Q: How does a small helical binder grip a helical surface where glycines and nonpolar side chains lie among charged ones? The target is a fungal N-terminal domain-containing protein from Hypocreales, possibly just one domain of it.

Target: MAEPFGLAVNVATVVDLFIKVGVQCSEYCAGVKAAPREVRSILNEVDRLGVTLGEVKRLLNGPNGPKVEASQNIRSCVEDCRLQLMLIVAKLHQGMEVRGLKWPFKKGEVASIIAKMERCRTSISLDLQIHQAYVLSPWPSNTSC

Starting binder: SDDEEELEEIEALLLYLFRVIYRIAKAFFDPDSRRRLMNEFARHIIRPVRKLRRRARDDDEDEEEEEEEEEEVMEAHEEILEED

Co-folded model of the target and the binder:
């Protein structure tokens, strides 16, 4: 169990994996001279997750930053997305090592990876909406109860 | 013709990927790092596929097209960097 880093660092790590997945997908498609539907599905989810993580970054830099930083749900979802992206990277790397470039995913495996990231994206988005709501303002901090 | 259609689909996917990467880089990277990343993407990934498409068309119109390709890569990079 590695020590937890700040959420901004964890998000940056996921973003670096977006770039690496994008490069690997590009190299695969150019190498096999084909565009598998699963590649577009991966890129679609990366695009959507990028929007959501951009919102995490923006709110971390704003007045709700401490609440977003403290969210264990957001932190756990970002870690889960990191793990799914690492799986994609490892699988594509493996498939690209053999002559003839083999598609390394079993039937349904890409869909499962995407579904997990999609659930995380949705969970993060909900949490961000909660943290933007001003009814969660810490007004009671001035009253001892 | 089948080869050209396949390469056309690949180029379309690569241009879509270019836009995805650009949006992410715009949100997370400083402008200089973003420009460097997108230039590398255009030159090392998009340009080779466009050259393969021209050769798949089996044309000898060739040297003018290579100069146009460099302009197209720079134009595609610029178009994608400007959000509408």
């Amino acid at each position: 169990m590695a020590e937890p880093f700040g959420l901004a660092v964890n998000v940056a790590t996921v973003v670096d994996l977006f770039i690496k997945v994008g490069v690997q997908c590009s190299e695969y498609c150019a190498g096999v001279k084909a565009a598998p539907r699963e590649v577009r599905s991966i890129l679609n989810e990366v695009d959507r997750l990028g929007v959501t993580l951009g919102e995490v970054k923006r709110l971390l830099n704003g007045p709700n930053g401490p609440k977003v930083e403290a969210s264990q749900n957001i932190r756990s979802c970002v870690e889960d997305c990191r793990l799914q992206l690492m799986l994609i990277v490892a699988k594509l790397h493996q498939g690209m090592e053999v002559r003839g470039l083999k598609w390394p995913f079993k039937k349904g495996e890409v869909a499962s990876i995407i579904a997990k990231m999609e659930r995380c994206r949705t969970s993060i988005s909900l949490d961000l909406q909660i943290h933007q709501a001003y009814v969660l303002s810490p007004w009671p901090s001035n009253t001892s109860c | 013709s089948d080869d050209e259609e396949e390469l056309e689909e690949i180029e379309a996917l690569l241009l879509y990927l270019f836009r995805v990467i650009y949006r992410i880089a715009k949100a997370f990277f400083d402008p200089d790092s973003r420009r460097r990343l997108m230039n590398e993407f255009a030159r090392h990934i998009i340009r080779p596929v466009r050259k393969l498409r021209r050769r798949a068309r089996d044309d000898d119109e060739d040297e003018e097209e290579e100069e146009e390709e460099e302009e197209e890569v720079m134009e595609a990079h610029e178009e994608i960097l400007e959000e509408d």

A: It has to cover the nonpolar parts without burying polar groups that lack partners. All structures and binding outcomes here are computed rather than measured. Each variant is compared with the reference, the best binder so far.

Q: What happens to binding if we change the binder's phenylalanine 28 to valine?

A: It is predicted to get much weaker. Phe28, in the first helix, rests against target Val11, Val15, Leu53, Gly54 and Lys57. With valine, no reliable bound arrangement emerges, suggesting that the broad ring anchors this end.

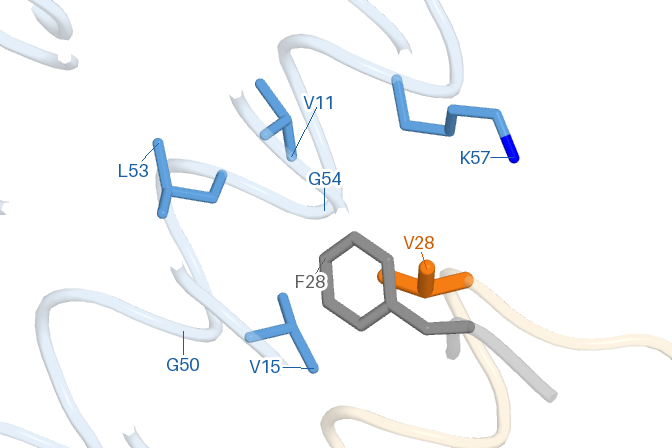
Phenylalanine 28 to valine near target Val15, Leu53 and Lys57, with the old side chain gray, the new one orange and target residues blue. Here and below, any dashes link polar atoms that lie close in one sampled model; the discussion ignores those that don't recur across predictions.

Q: Would the glutamate 9 to glycine variant outcompete the reference?

A: Plausibly not; the predictions are evenly matched. Glu9, in the first helix, only grazes target Ala35, and glycine makes no lasting contact, so there seems little to lose.

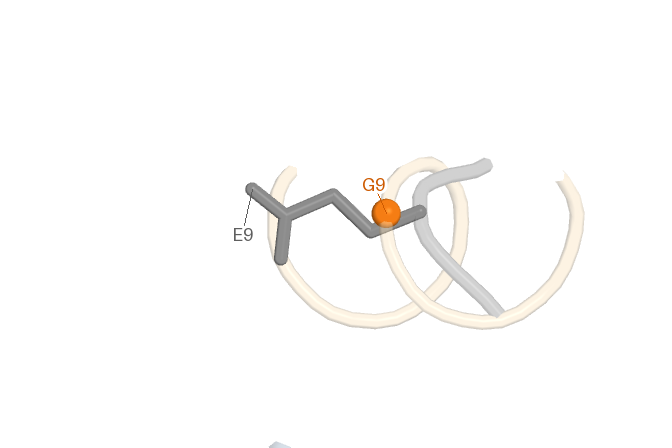
Glutamate 9 to glycine, with no target residue near enough to draw.

Q: If I change leucine 13 to isoleucine, does binding go down?

A: No, predicted binding holds steady. Leu13, in the first helix, meets target Ala35, Val39, Arg40 and Leu43. Isoleucine, equally nonpolar, keeps all but Leu43.

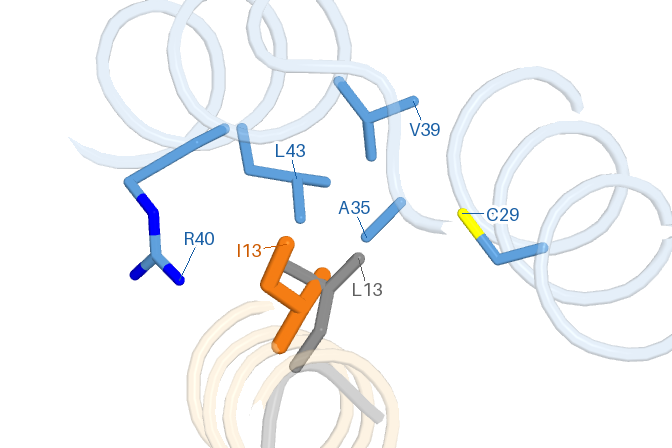
Leucine 13 to isoleucine beside target Val39, Arg40 and Leu43.

Q: Does isoleucine 21 to leucine make a better or a worse binder?

A: Neither; it is predicted to stay comparable. Both side chains reach from the first helix to target Ile19, and either shape apparently serves.

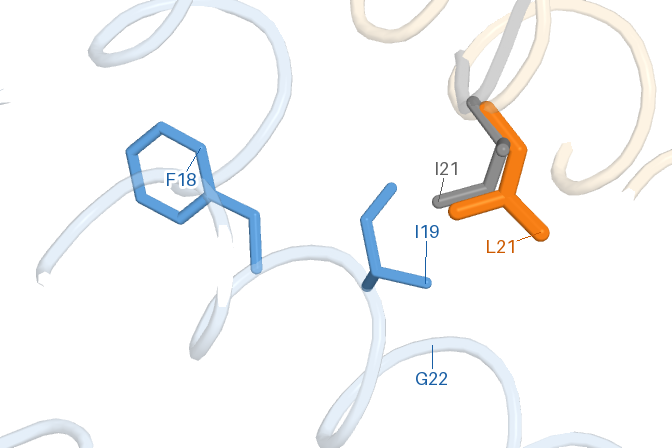
Isoleucine 21 to leucine beside target Phe18, Ile19 and Gly22.

Q: What happens with valine 20 to histidine?

A: Predicted binding gets far weaker. Val20, in the first helix, lies against target Asp47. Histidine keeps that contact and adds a hydrogen bond, but binder Ile10 loses target Lys33 and binder Leu13 loses Ala35. The larger polar ring may disturb how the helix sits.

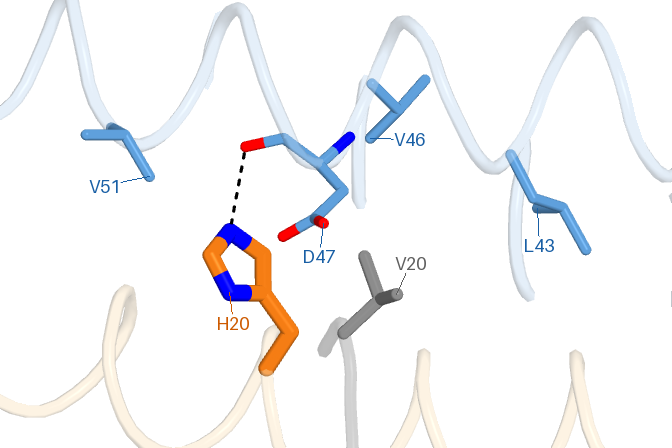
Valine 20 to histidine near target Leu43 and Asp47.

Q: Would tyrosine 16 to arginine outcompete the reference?

A: No, it is predicted to lose by a wide margin. Tyr16, in the first helix, covers target Arg40 and Leu43 and hydrogen-bonds to Asn44. Arginine keeps Leu43 and the hydrogen bond but loses Arg40, perhaps because the like charges repel.

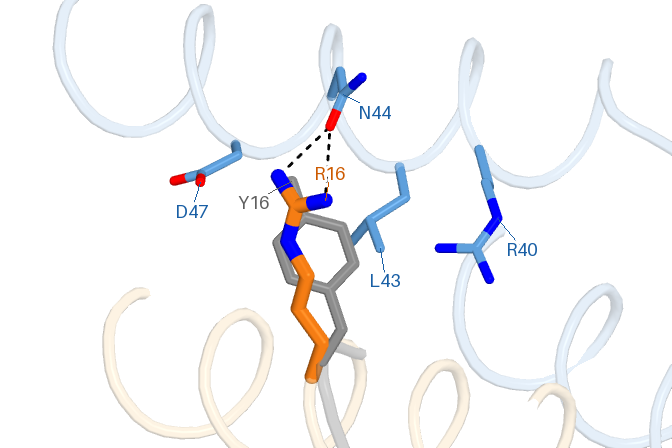
Tyrosine 16 to arginine beside target Arg40, Leu43 and Asn44.

Q: If I change arginine 23 to phenylalanine, does binding go down?

A: Yes, the prediction drops sharply. Arg23, in the first helix, forms a salt bridge with target Asp47. Phenylalanine cannot pair with that charge, which may explain why the variant finds no convincing placement.

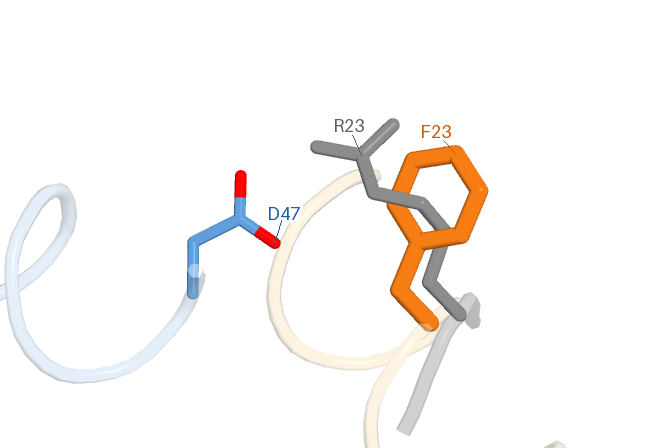
Arginine 23 to phenylalanine near target Asp47, with the variant laid onto the reference's pose.

Q: Does leucine 13 to glutamine give a better or a worse binder?

A: A much worse one, as modelled. Glutamine retains target Leu43 but gives up Ala35, Val39 and Arg40. Its polar amide is probably costly to bury where leucine sits.

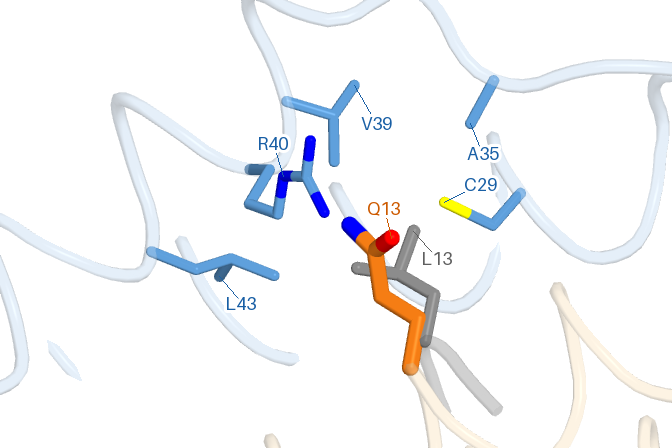
Leucine 13 to glutamine beside target Ala35, Val39 and Leu43.

Q: What happens if we go with leucine 17 to isoleucine?

A: Predicted binding improves, and this becomes the reference. Both residues, in the first helix, touch target Gly22 and Leu43. Their neighbors adjust: binder Val20 gains Leu43, Ile21 trades target Ile19 for Gly22, and Leu13 loses Ala35. Isoleucine's branching near the backbone may seat the helix more snugly.

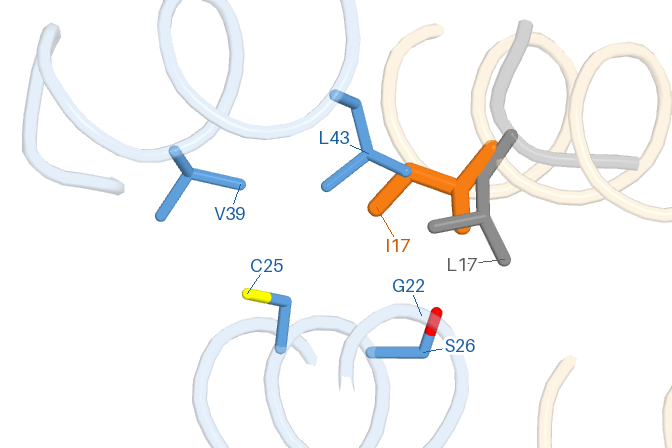
Leucine 17 to isoleucine beside target Gly22, Ser26 and Leu43.

Q: Would leucine 13 to alanine outcompete this new reference?

A: Plausibly not; they are predicted to be about even. Leu13 now contacts target Cys29, Val39 and Arg40, whereas alanine just brushes Ala35. Given the glutamine result, avoiding polarity may matter more here than size, although the references differ.

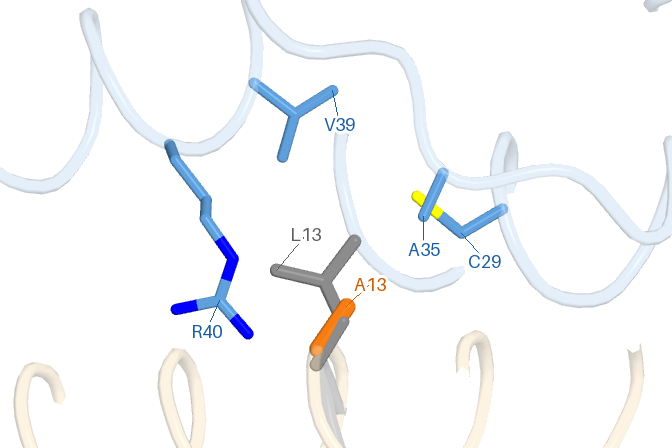
Leucine 13 to alanine near target Cys29, Ala35 and Val39.

Q: If I change isoleucine 17 to methionine, does binding go down?

A: Yes, it is predicted to drop. Methionine keeps target Gly22 and Leu43 and also reaches Cys25 and Ser26, but binder Val20 loses Leu43. A compact, branched shape seems more useful here than flexible reach.

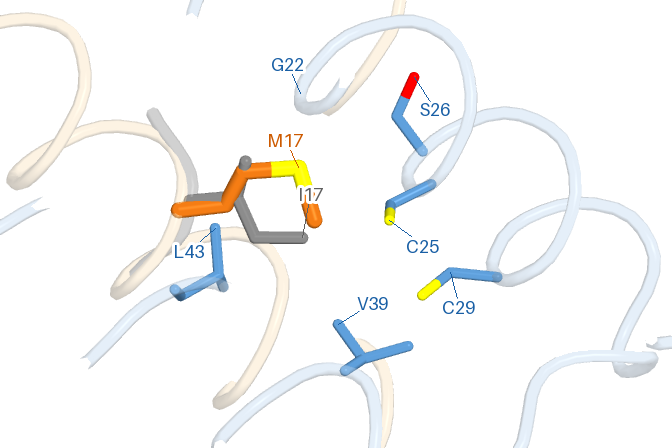
Isoleucine 17 to methionine near target Gly22, Cys25, Ser26 and Leu43.

Q: With Ile17 in place, does tyrosine 16 to arginine make a better or a worse binder?

A: A far worse one in the prediction. Tyrosine lies on target Arg40 and hydrogen-bonds to Asn44; arginine hardly meets Arg40, the bond disappears and the binder shifts. This again suggests that a ring suits the spot better than a positive charge.

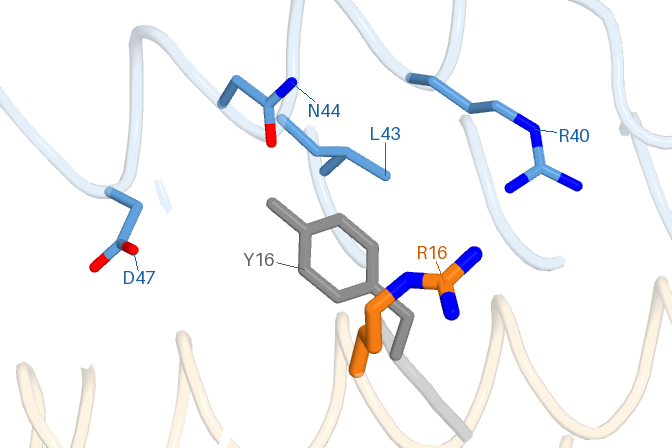
Tyrosine 16 to arginine near target Arg40 and Asn44.

Q: What happens with isoleucine 10 to glutamate?

A: Binding is predicted to weaken. Ile10, early in the first helix, rests on target Cys29, which glutamate only skims. In the binder's second helix, Ile45 and Val49 also lose contact, though Phe41 gains some. A carboxylate is probably a poor cover for cysteine.

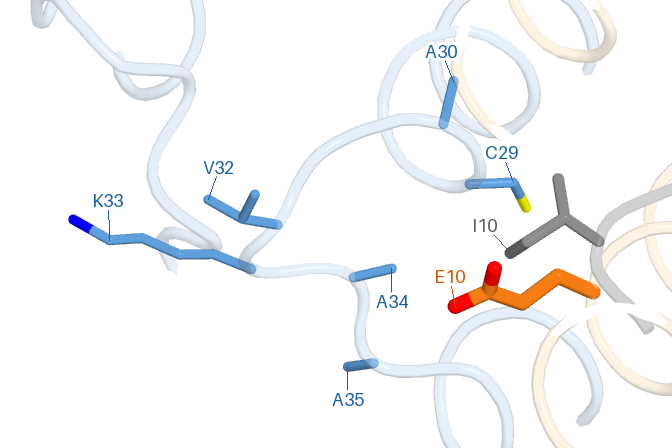
Isoleucine 10 to glutamate near target Cys29 and Lys33.

Q: Would phenylalanine 28 to valine outcompete the reference that carries Ile17?

A: No, it is expected to lose heavily. Valine holds on to target Val15 but loses Leu53, Gly54 and Lys57. It appears too short to bridge these stretches of helix as the ring does.

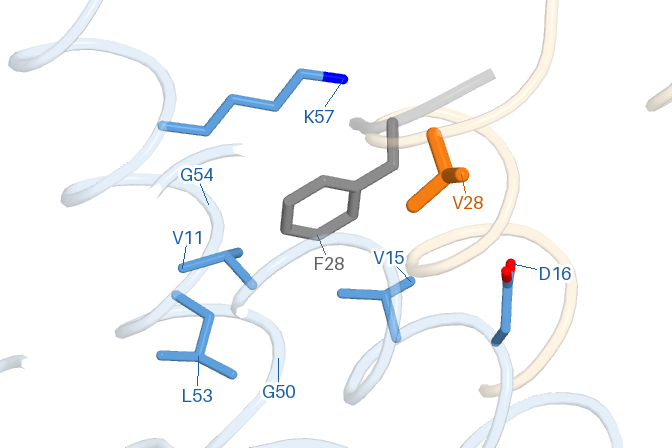
Phenylalanine 28 to valine among target Val15, Leu53, Gly54 and Lys57.

Q: If I change proline 48 to methionine, does binding go down?

A: No, predicted binding goes up, and the substitution joins Ile17 in the reference. Pro48, in the second helix, has no stable target contact, while methionine lies across target Ser26, Glu27 and Ala30. Nearby contacts rearrange, with binder Phe41 and Ile45 leaving Ser26. The added packing probably helps, and removing proline may also steady the helix.

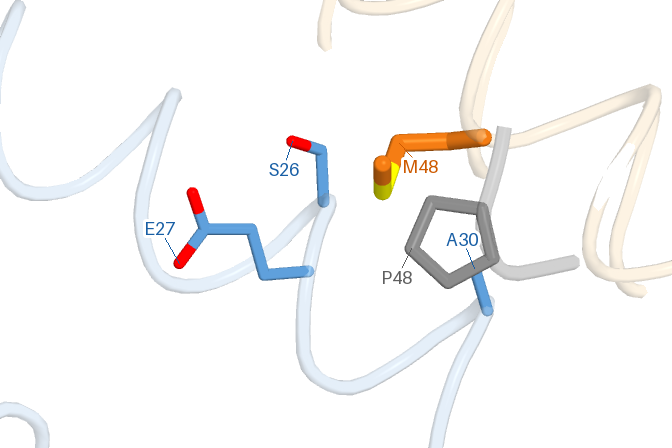
Proline 48 to methionine beside target Ser26, Glu27 and Ala30, with the old binder laid onto the new pose.

Q: Does alanine 27 to arginine make a better or a worse binder?

A: Neither; predicted binding is comparable, so alanine stays. Ala27, late in the first helix, makes a backbone hydrogen bond to target Lys57. Arginine instead lies along target Gly50, Val51 and Gly54, while binder Phe28 takes over the backbone bond. The extra contact brings no evident gain.

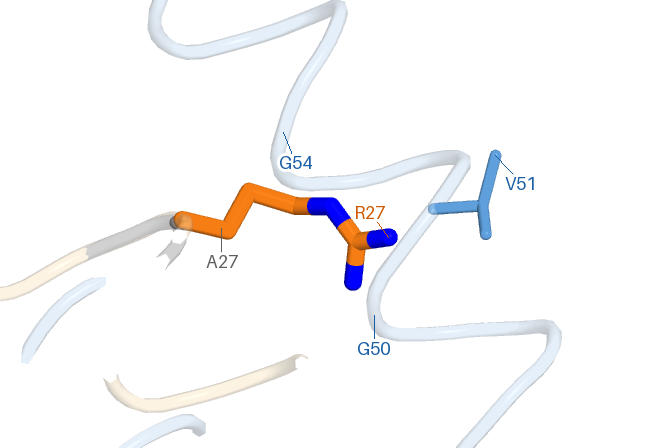
Alanine 27 to arginine beside target Gly50, Val51 and Gly54.

Q: Which design comes out best overall?

A: The one carrying leucine 17 to isoleucine and proline 48 to methionine. It is predicted to bind far better than the start, with a confidently modelled interface.

Final binder: SDDEEELEEIEALLLYIFRVIYRIAKAFFDPDSRRRLMNEFARHIIRMVRKLRRRARDDDEDEEEEEEEEEEVMEAHEEILEED

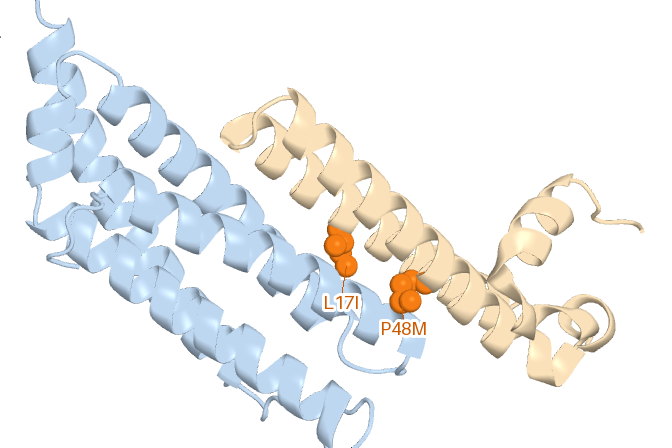
The whole final complex, with the target pale blue, the binder pale orange and side chains that differ from the start as orange spheres.

Q: What does this target want from a binder?

A: The predictions favor a first helix that combines nonpolar packing with well-placed polar partners. That means a large ring at Phe28 between target Val15 and Leu53, Tyr16 over target Arg40 and bonded to Asn44, and positive Arg23 opposite target Asp47. They also favor compact, branched Ile17 against target Gly22 and Leu43, small nonpolar Val20 beside it, and nonpolar Ile10 on target Cys29. On the second helix, they prefer methionine to proline at 48, reaching target Ser26, Glu27 and Ala30.

Binder positions 13 and 21 accept the nonpolar alternatives tried, and 9 and 27 look tolerant. The predictions argue against shrinking Phe28, removing Arg23's charge, or placing arginine at 16, histidine at 20, methionine at 17, glutamine at 13 or glutamate at 10, even where the substitution adds a contact or a hydrogen bond.